# Designing a minibinder against an ImmA/IrrE family metallo-endopeptidase

The target was an ImmA/IrrE family metallo-endopeptidase from Actinomycetes.

Target sequence: MKTTGSDRALFYDPGADAARRHPDWVIRHRDLRGVPEVMCPERKVILIEDAQDRATRRCNLAHALAHIDLGHQAQTGVLSKRQELAADKLAARRLVRASALAEAAISAESFEELAHELDVDERMLWVRIKYLQRKERNLIFERLDEKVLTA

Starting binder sequence: MKFFDPVTGKTVEFKNIDEFIEWAKEKGLSIIQRQPEDNEPPPDVDLSGMTIREIFELIVDNYGDPENLLQ

This is the structural model for those sequences.
Amino acid sequence: MKTTGSDRALFYDPGADAARRHPDWVIRHRDLRGVPEVMCPERKVILIEDAQDRATRRCNLAHALAHIDLGHQAQTGVLSKRQELAADKLAARRLVRASALAEAAISAESFEELAHELDVDERMLWVRIKYLQRKERNLIFERLDEKVLTA
Amino acid sequence: MKFFDPVTGKTVEFKNIDEFIEWAKEKGLSIIQRQPEDNEPPPDVDLSGMTIREIFELIVDNYGDPENLLQ
């Protein structure tokens, strides 16, 4: 019965965040023919592919907001790989707090289940784990070590 | 789909995403499309059968950014 994201009001809500911090941007869900998201910054438009599950749409919107917040602009209509990575890192940190990751890691039995519990897609979860800071890593592994010792 | 263009003050209607992209190109506007393969797990990585701890160790130790771990 429990579904991801809809029952977790404490998780980052990029839709609410956009409405609060970027009310001049137009966000629409449309058929993008498989492209995850499309932005037109000069017109302040974000389009999100509608034919995706809710976790993926949540991640895509968070990614788009990260571009806005980092001030990214495309001089030739193409963002650099560095810009895309920075946006993914910021979005991942917003979507998945270190404490939530630690709690889900204790109970999940697979990478897919971990992503589902955190209401993100697997790509975003990969980014989050890959770019853990030292204090975050220490917290998580300490919790995982405690589980082993008490099992 | 209908799009209100705040620069011209007019509503423009597009049949699909391709028409929107074409319209933007004709006006010299930037269209940024997210690349789905950017920052994905490498295709040769298989996480099946691994415990959560093993997954974290794999990702952090083999693919993590050492600069982030210094913080």

All structures and binding effects described here were predicted computationally, not measured.

## The binder's tail and central loop

Round 1 made the binder change L70R, which was predicted to be neutral. Neither leucine nor arginine at this site in the C-terminal helix held a lasting contact with the target. The starting design remained the parent, meaning the best design so far, which only an improvement could replace.

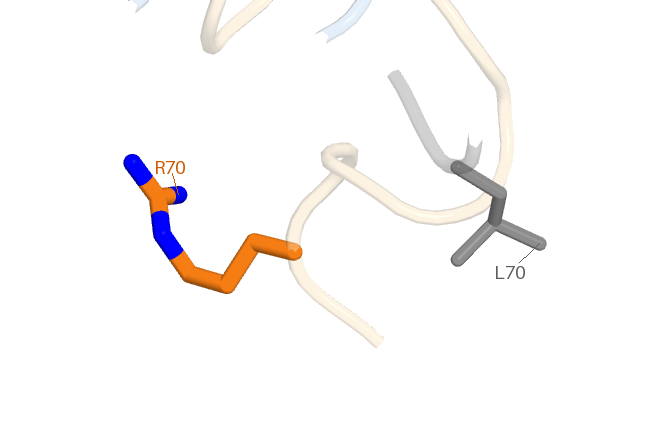
L70R, with the old binder overlaid on the new pose and no target residue near enough to draw; close-ups show old side chains in gray, new ones in orange and target residues in blue. Dashes in these pictures mark polar contacts in a single prediction; a bond that most other predictions lack is treated as absent in the text.

In round 2, the R34E variant was predicted to bind more weakly. In the binder's central loop, R34 had lain against target P36, E37 and H63, paired its backbone with E37 and hydrogen-bonded to N60. Glutamate only grazed target E84 and the binder shifted, suggesting that arginine helped set the pose.

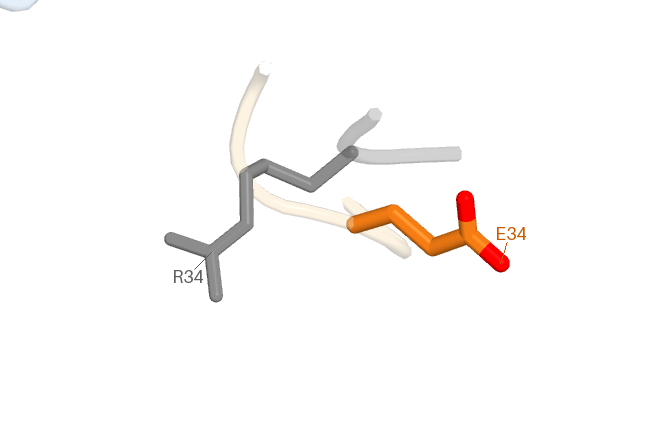
R34E, with the old binder overlaid on the new pose and no target residue near enough to draw.

## Contacts along the binder's helices and loops

Round 3 combined F3W+L47F+R53H and was predicted to be tolerated, without gain. Binder W3 kept target V45 but lost R43, while F47 reached target W126 as well as F111. In the second helix, H53 traded a salt bridge with target D145 for packing against F141. Gains and losses may have cancelled.

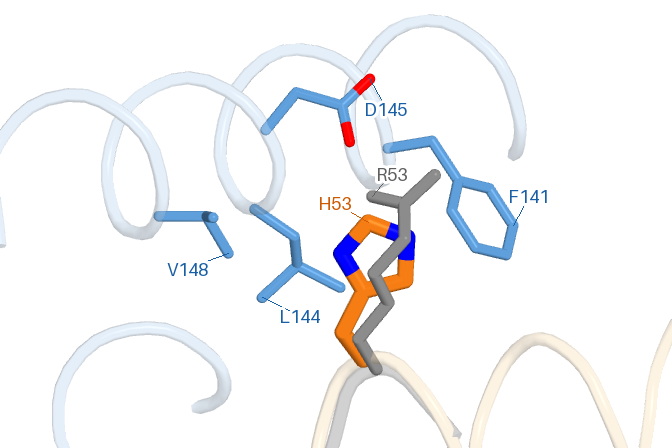
R53H beside target F141, L144 and D145.

N16L+E57R+D61P underperformed in silico in round 4. Binder position 16 lost target R33, position 57 loosened against target F141, and binder Y63 and D65 lost their packing. Proline lacks a backbone amide hydrogen and may have distorted the second helix, although its effect was not isolated.

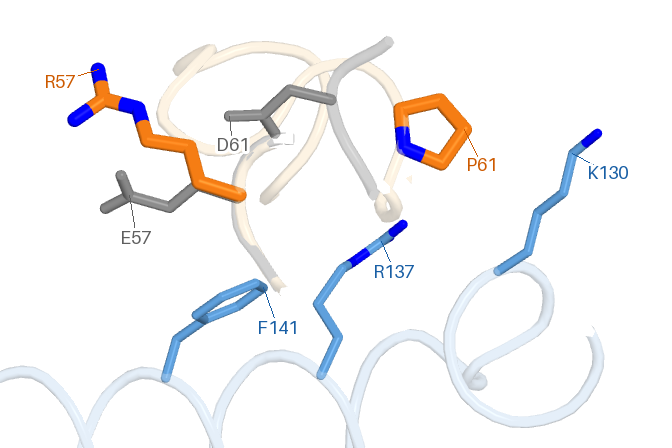
D61P and E57R with target K130, R137 and F141.

Round 5, D18E+R34Q+N39S, was predicted to destabilize the complex. Binder S39 preserved the hydrogen bond to target D88, but E18 lacked the salt bridge to target R33, and Q34 lost the arginine's network. The pose moved as in round 2, making the removal of binder R34 a likely cause.

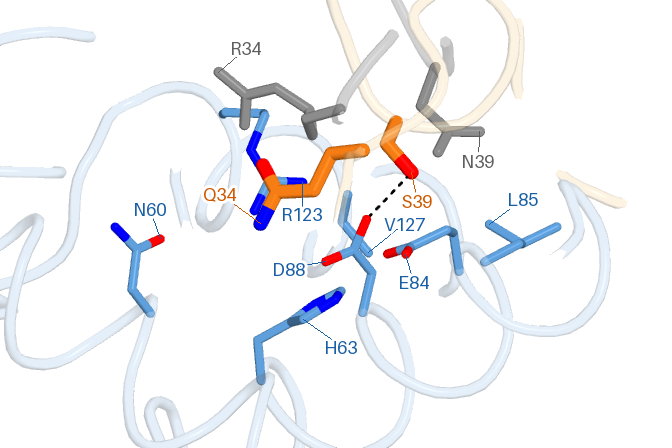
R34Q and N39S, with the old binder overlaid on the new pose, near target N60, H63, E84 and D88.

In round 6, D18G+L29F+L70I was predicted to be deleterious. Glycine removed the salt bridge to target R33 and may have loosened the binder's first helix. In the following loop, F29 kept target C40 and R43 but lost E42, while binder position 70 still had no stable partner.

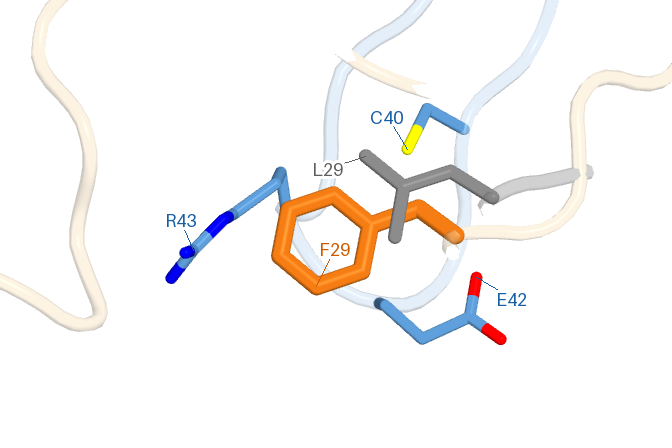
L29F beside target C40, E42 and R43.

With L47I+R53H+L69I, round 7 was predicted to bind far more weakly. Binder I47 still met target F111, H53 replaced the salt bridge to target D145 with a hydrogen bond, and I69 gave up only glancing contacts. Binder Y63 also lost target K130. These modest differences did not explain so large a drop.

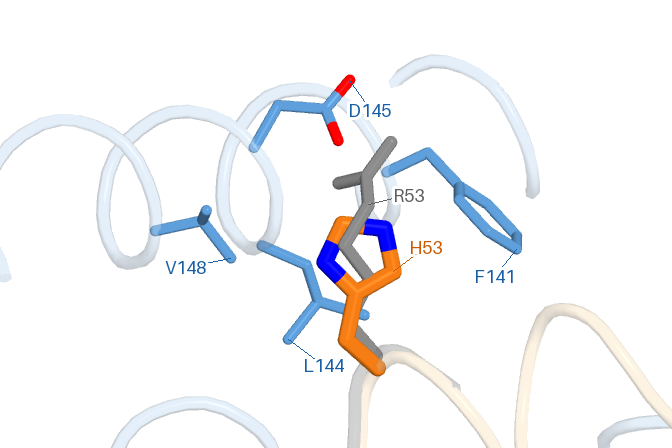
R53H with target F141, L144, D145 and V148.

Round 8 introduced F56H+Y63W+D65V, which was predicted to be neutral. Binder F56 had filled a hydrophobic pocket including target L101, L114, I129 and I140, whereas histidine met only R137 and F141. Binder W63 retained target W126 and K130, and V65 lost target Y131. New contacts elsewhere, including a salt bridge from binder D38 to target K81, may have compensated.

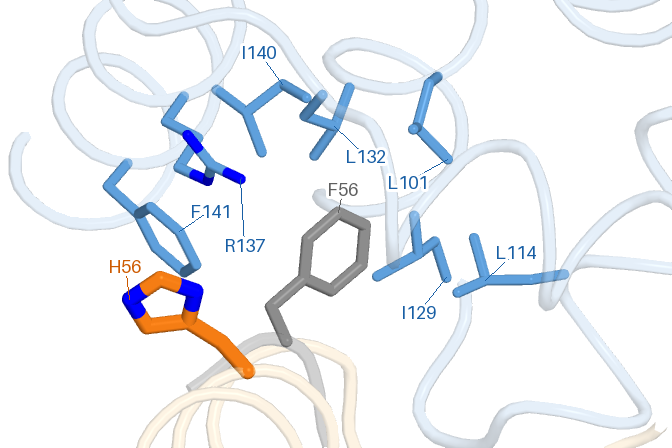
F56H among target L101, L114, I129, R137, I140 and F141.

## Around the target's strands

In round 9, L29S was predicted to bind more tightly. Leucine had rested against target C40, E42 and R43; serine stayed against E42 and hydrogen-bonded to R43. Binder W23 and K27 also settled against that arginine. A small polar side chain plausibly suited this charged patch and left room for its neighbors. This design became the parent.

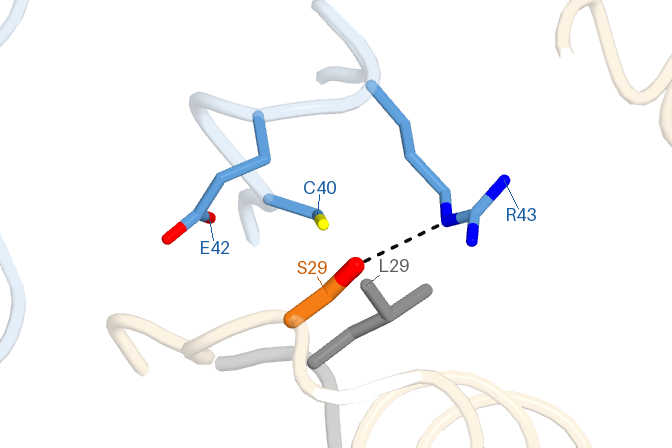
L29S beside target C40, E42 and R43.

Round 10, F20V+S29T+Q33M, was predicted to be severely damaging relative to the new parent. Binder T29 kept the hydrogen bond to target R43, and M33 added a backbone hydrogen bond with target G77. However, binder F20 had covered target V45 and L47, and valine scarcely reached L47. Lost hydrophobic packing was a plausible cause, though the changes were not separated.

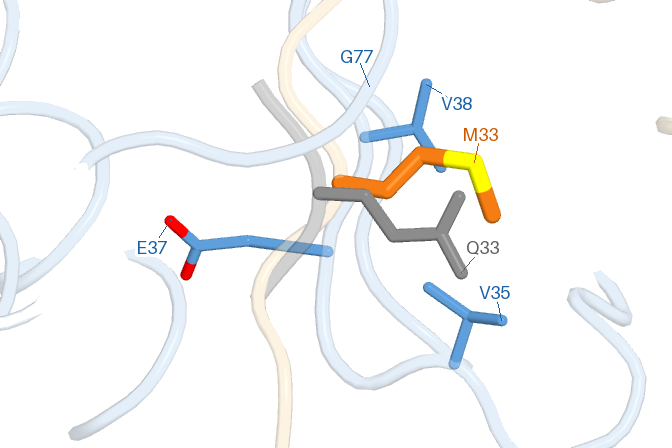
Q33M with target V35, E37, V38 and G77.

I17V was predicted to be tolerated in round 11 and was not carried forward. The shorter side chain in the first helix kept target L32 but released V38. Binder I21 picked up that contact, perhaps making up the difference.

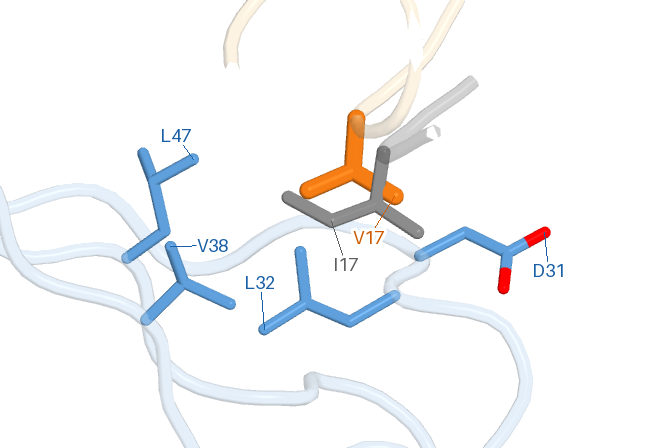
I17V near target L32, V38 and L47.

Round 12 tested D18E alone, and it was predicted to be neutral. Either acid formed the salt bridge to target R33, which strengthened the suspicion that R34Q had caused the setback in round 5.

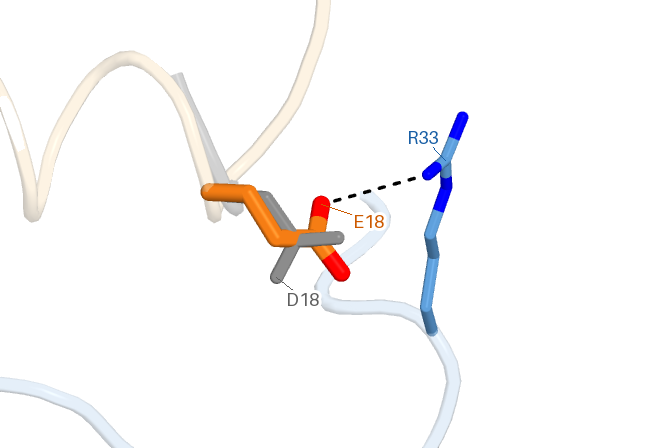
D18E facing target R33.

## From the central loop to the binder's ends

In round 13, P41I performed about as well as the parent in silico and was set aside. Isoleucine kept the loop against target W126 and added E122, while binder E40 lost its contact with target R123.

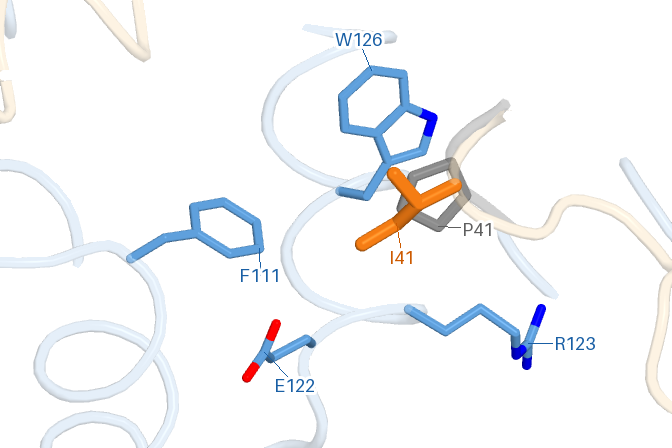
P41I with target F111, E122, R123 and W126.

Q71N, in round 14, was predicted to be neutral. The binder's terminal glutamine had only brushed target Q133 and R134, and asparagine brushed R134 alone, so there was probably little to lose.

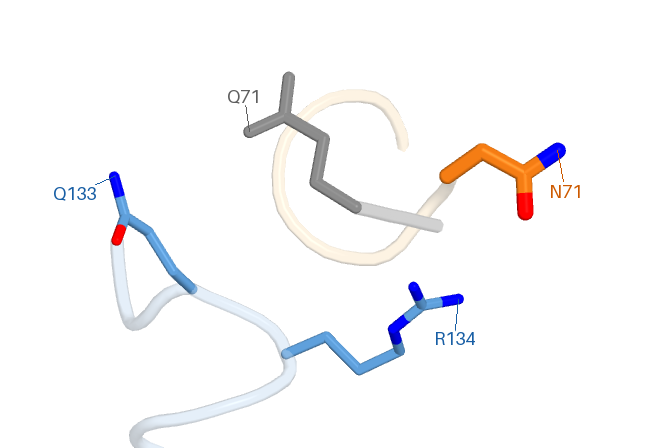
Q71N near target Q133 and R134.

Round 15 made I55V, a change predicted to be tolerated but no improvement. Valine in the second helix still reached target F111, and binder L47 gained a contact with target W126. Either branched hydrophobic side chain apparently sufficed.

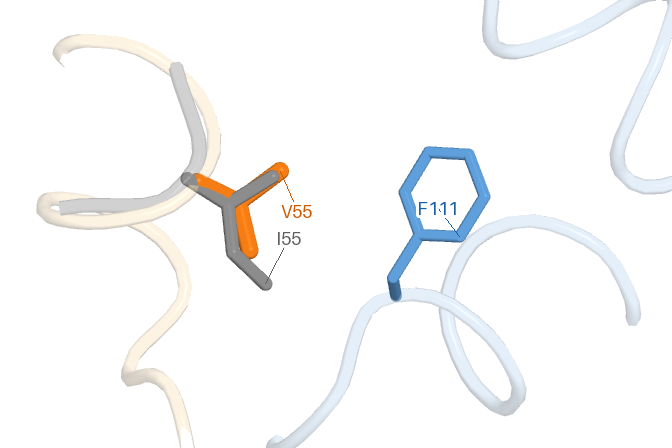
I55V beside target F111.

In round 16, D38E was predicted to destabilize the complex. Both versions of this loop residue made a backbone hydrogen bond to target R123 and sat near target E84. The longer glutamate pressed directly against E84, probably increasing repulsion between the negative charges. Binder N39 also lost target L85.

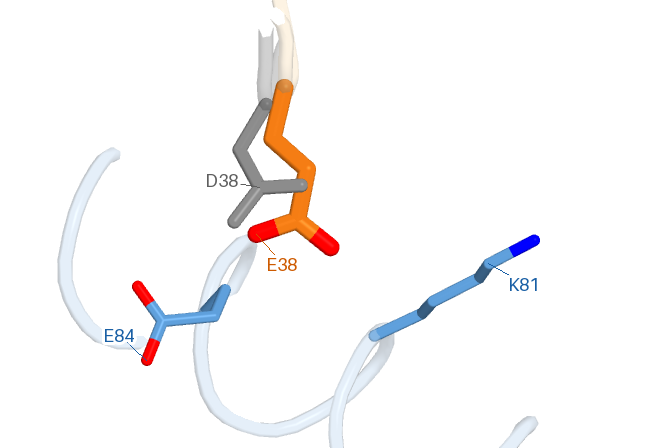
D38E with target K81 and E84.

Round 17, V7L+I32Y+I55Y, underperformed in silico. Binder L7 moved against target R43, and Y55 added target S110. Binder Y32 kept the backbone pairing with target M39 and hydrogen-bonded to H67 and E84, but abandoned H72, Q73 and A74. Binder D38 also lost its hydrogen bond to target R123. The new contacts may not have repaid this disturbance of the loop.

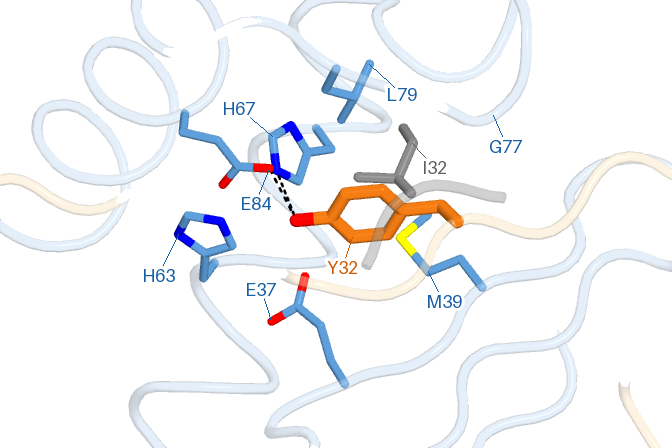
I32Y among target E37, M39, H67, L79 and E84.

I17L+I32K+I59L was predicted to be deleterious in round 18. Binder L17 kept the same partners, and L59 exchanged target K130 for F111. Binder K32 gained a hydrogen bond to target Q83 and a salt bridge with E84, but lost H72 and Q73. Stripping water from lysine may have cost more than these bonds returned, although position 32 was never changed alone.

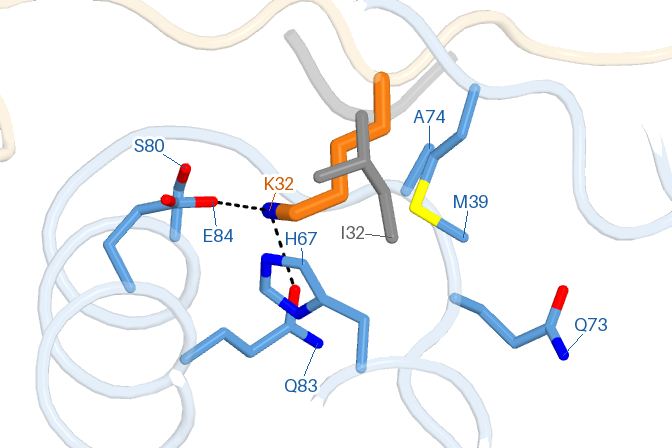
I32K among target M39, H67, A74, Q83 and E84.

Round 19 combined F4K+P41I+N68E and was predicted to stabilize the complex. In the binder's C-terminal helix, N68 had made a backbone hydrogen bond with target R134; glutamate instead formed salt bridges with target K89 and R93 and lay against Y131. Binder K4 only skimmed target V26, although binder F3 and P6 gained packing there. Binder I41 again met target E122 and W126, while binder S29 lost its hydrogen bond to target R43. Since P41I alone had been neutral, the new charge pairing was an attractive explanation, but F4K or a joint effect could not be excluded. All three changes were kept.

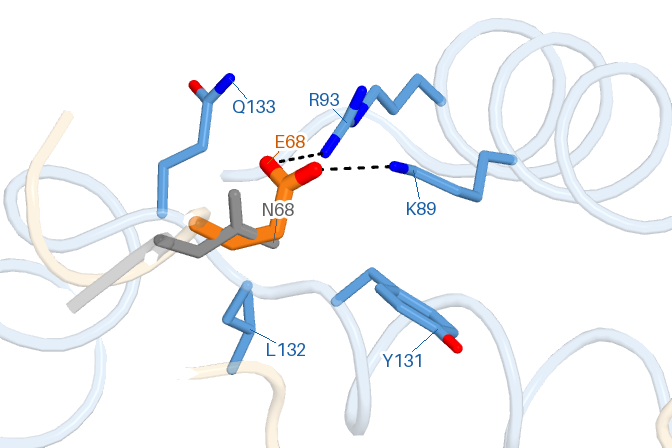
N68E with target K89, R93 and Y131.

## The whole interface

The best design overall came from round 19 and carried F4K+L29S+P41I+N68E. It was predicted to bind more tightly than the starting design, with a confidently modelled interface.

Best binder sequence: MKFKDPVTGKTVEFKNIDEFIEWAKEKGSSIIQRQPEDNEIPPDVDLSGMTIREIFELIVDNYGDPEELLQ

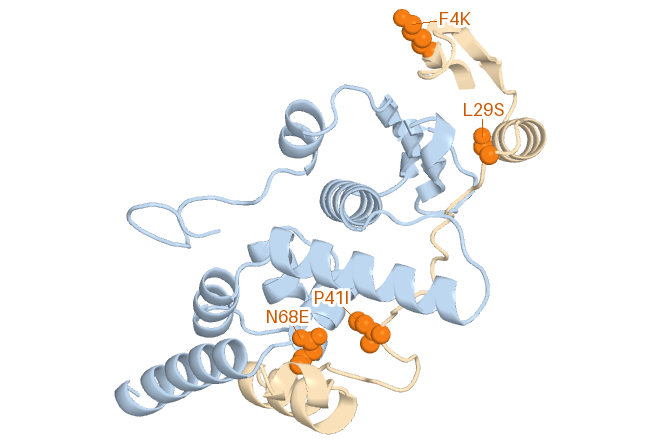
The whole final complex, with the target in pale blue, the binder in pale orange and the side chains of F4K+L29S+P41I+N68E as orange spheres.

Along the target's strands, the predictions favored keeping binder R34 against target E37, N60 and H63, and placing a small polar serine at binder position 29 beside target E42 and R43. Combined changes suggested, less firmly, a large hydrophobic side chain at binder position 20, isoleucine at 32, and glutamate at 68 facing target K89 and R93. Either acid at binder position 18 paired with target R33.

On the target's helical face, binder I52, I55, F56, I59 and Y63 supplied much of the modelled packing, around target F111, W126 and the neighboring pocket. This face allowed some variation: valine served at binder position 55, and even F56H was tolerated in combination.

The predictions argued against replacing binder R34 with glutamate or glutamine, and against lengthening binder D38 toward target E84. With the caution due to combined changes, they also discouraged shrinking binder F20, putting tyrosine or lysine at position 32, and introducing glycine or proline into the binder's helices.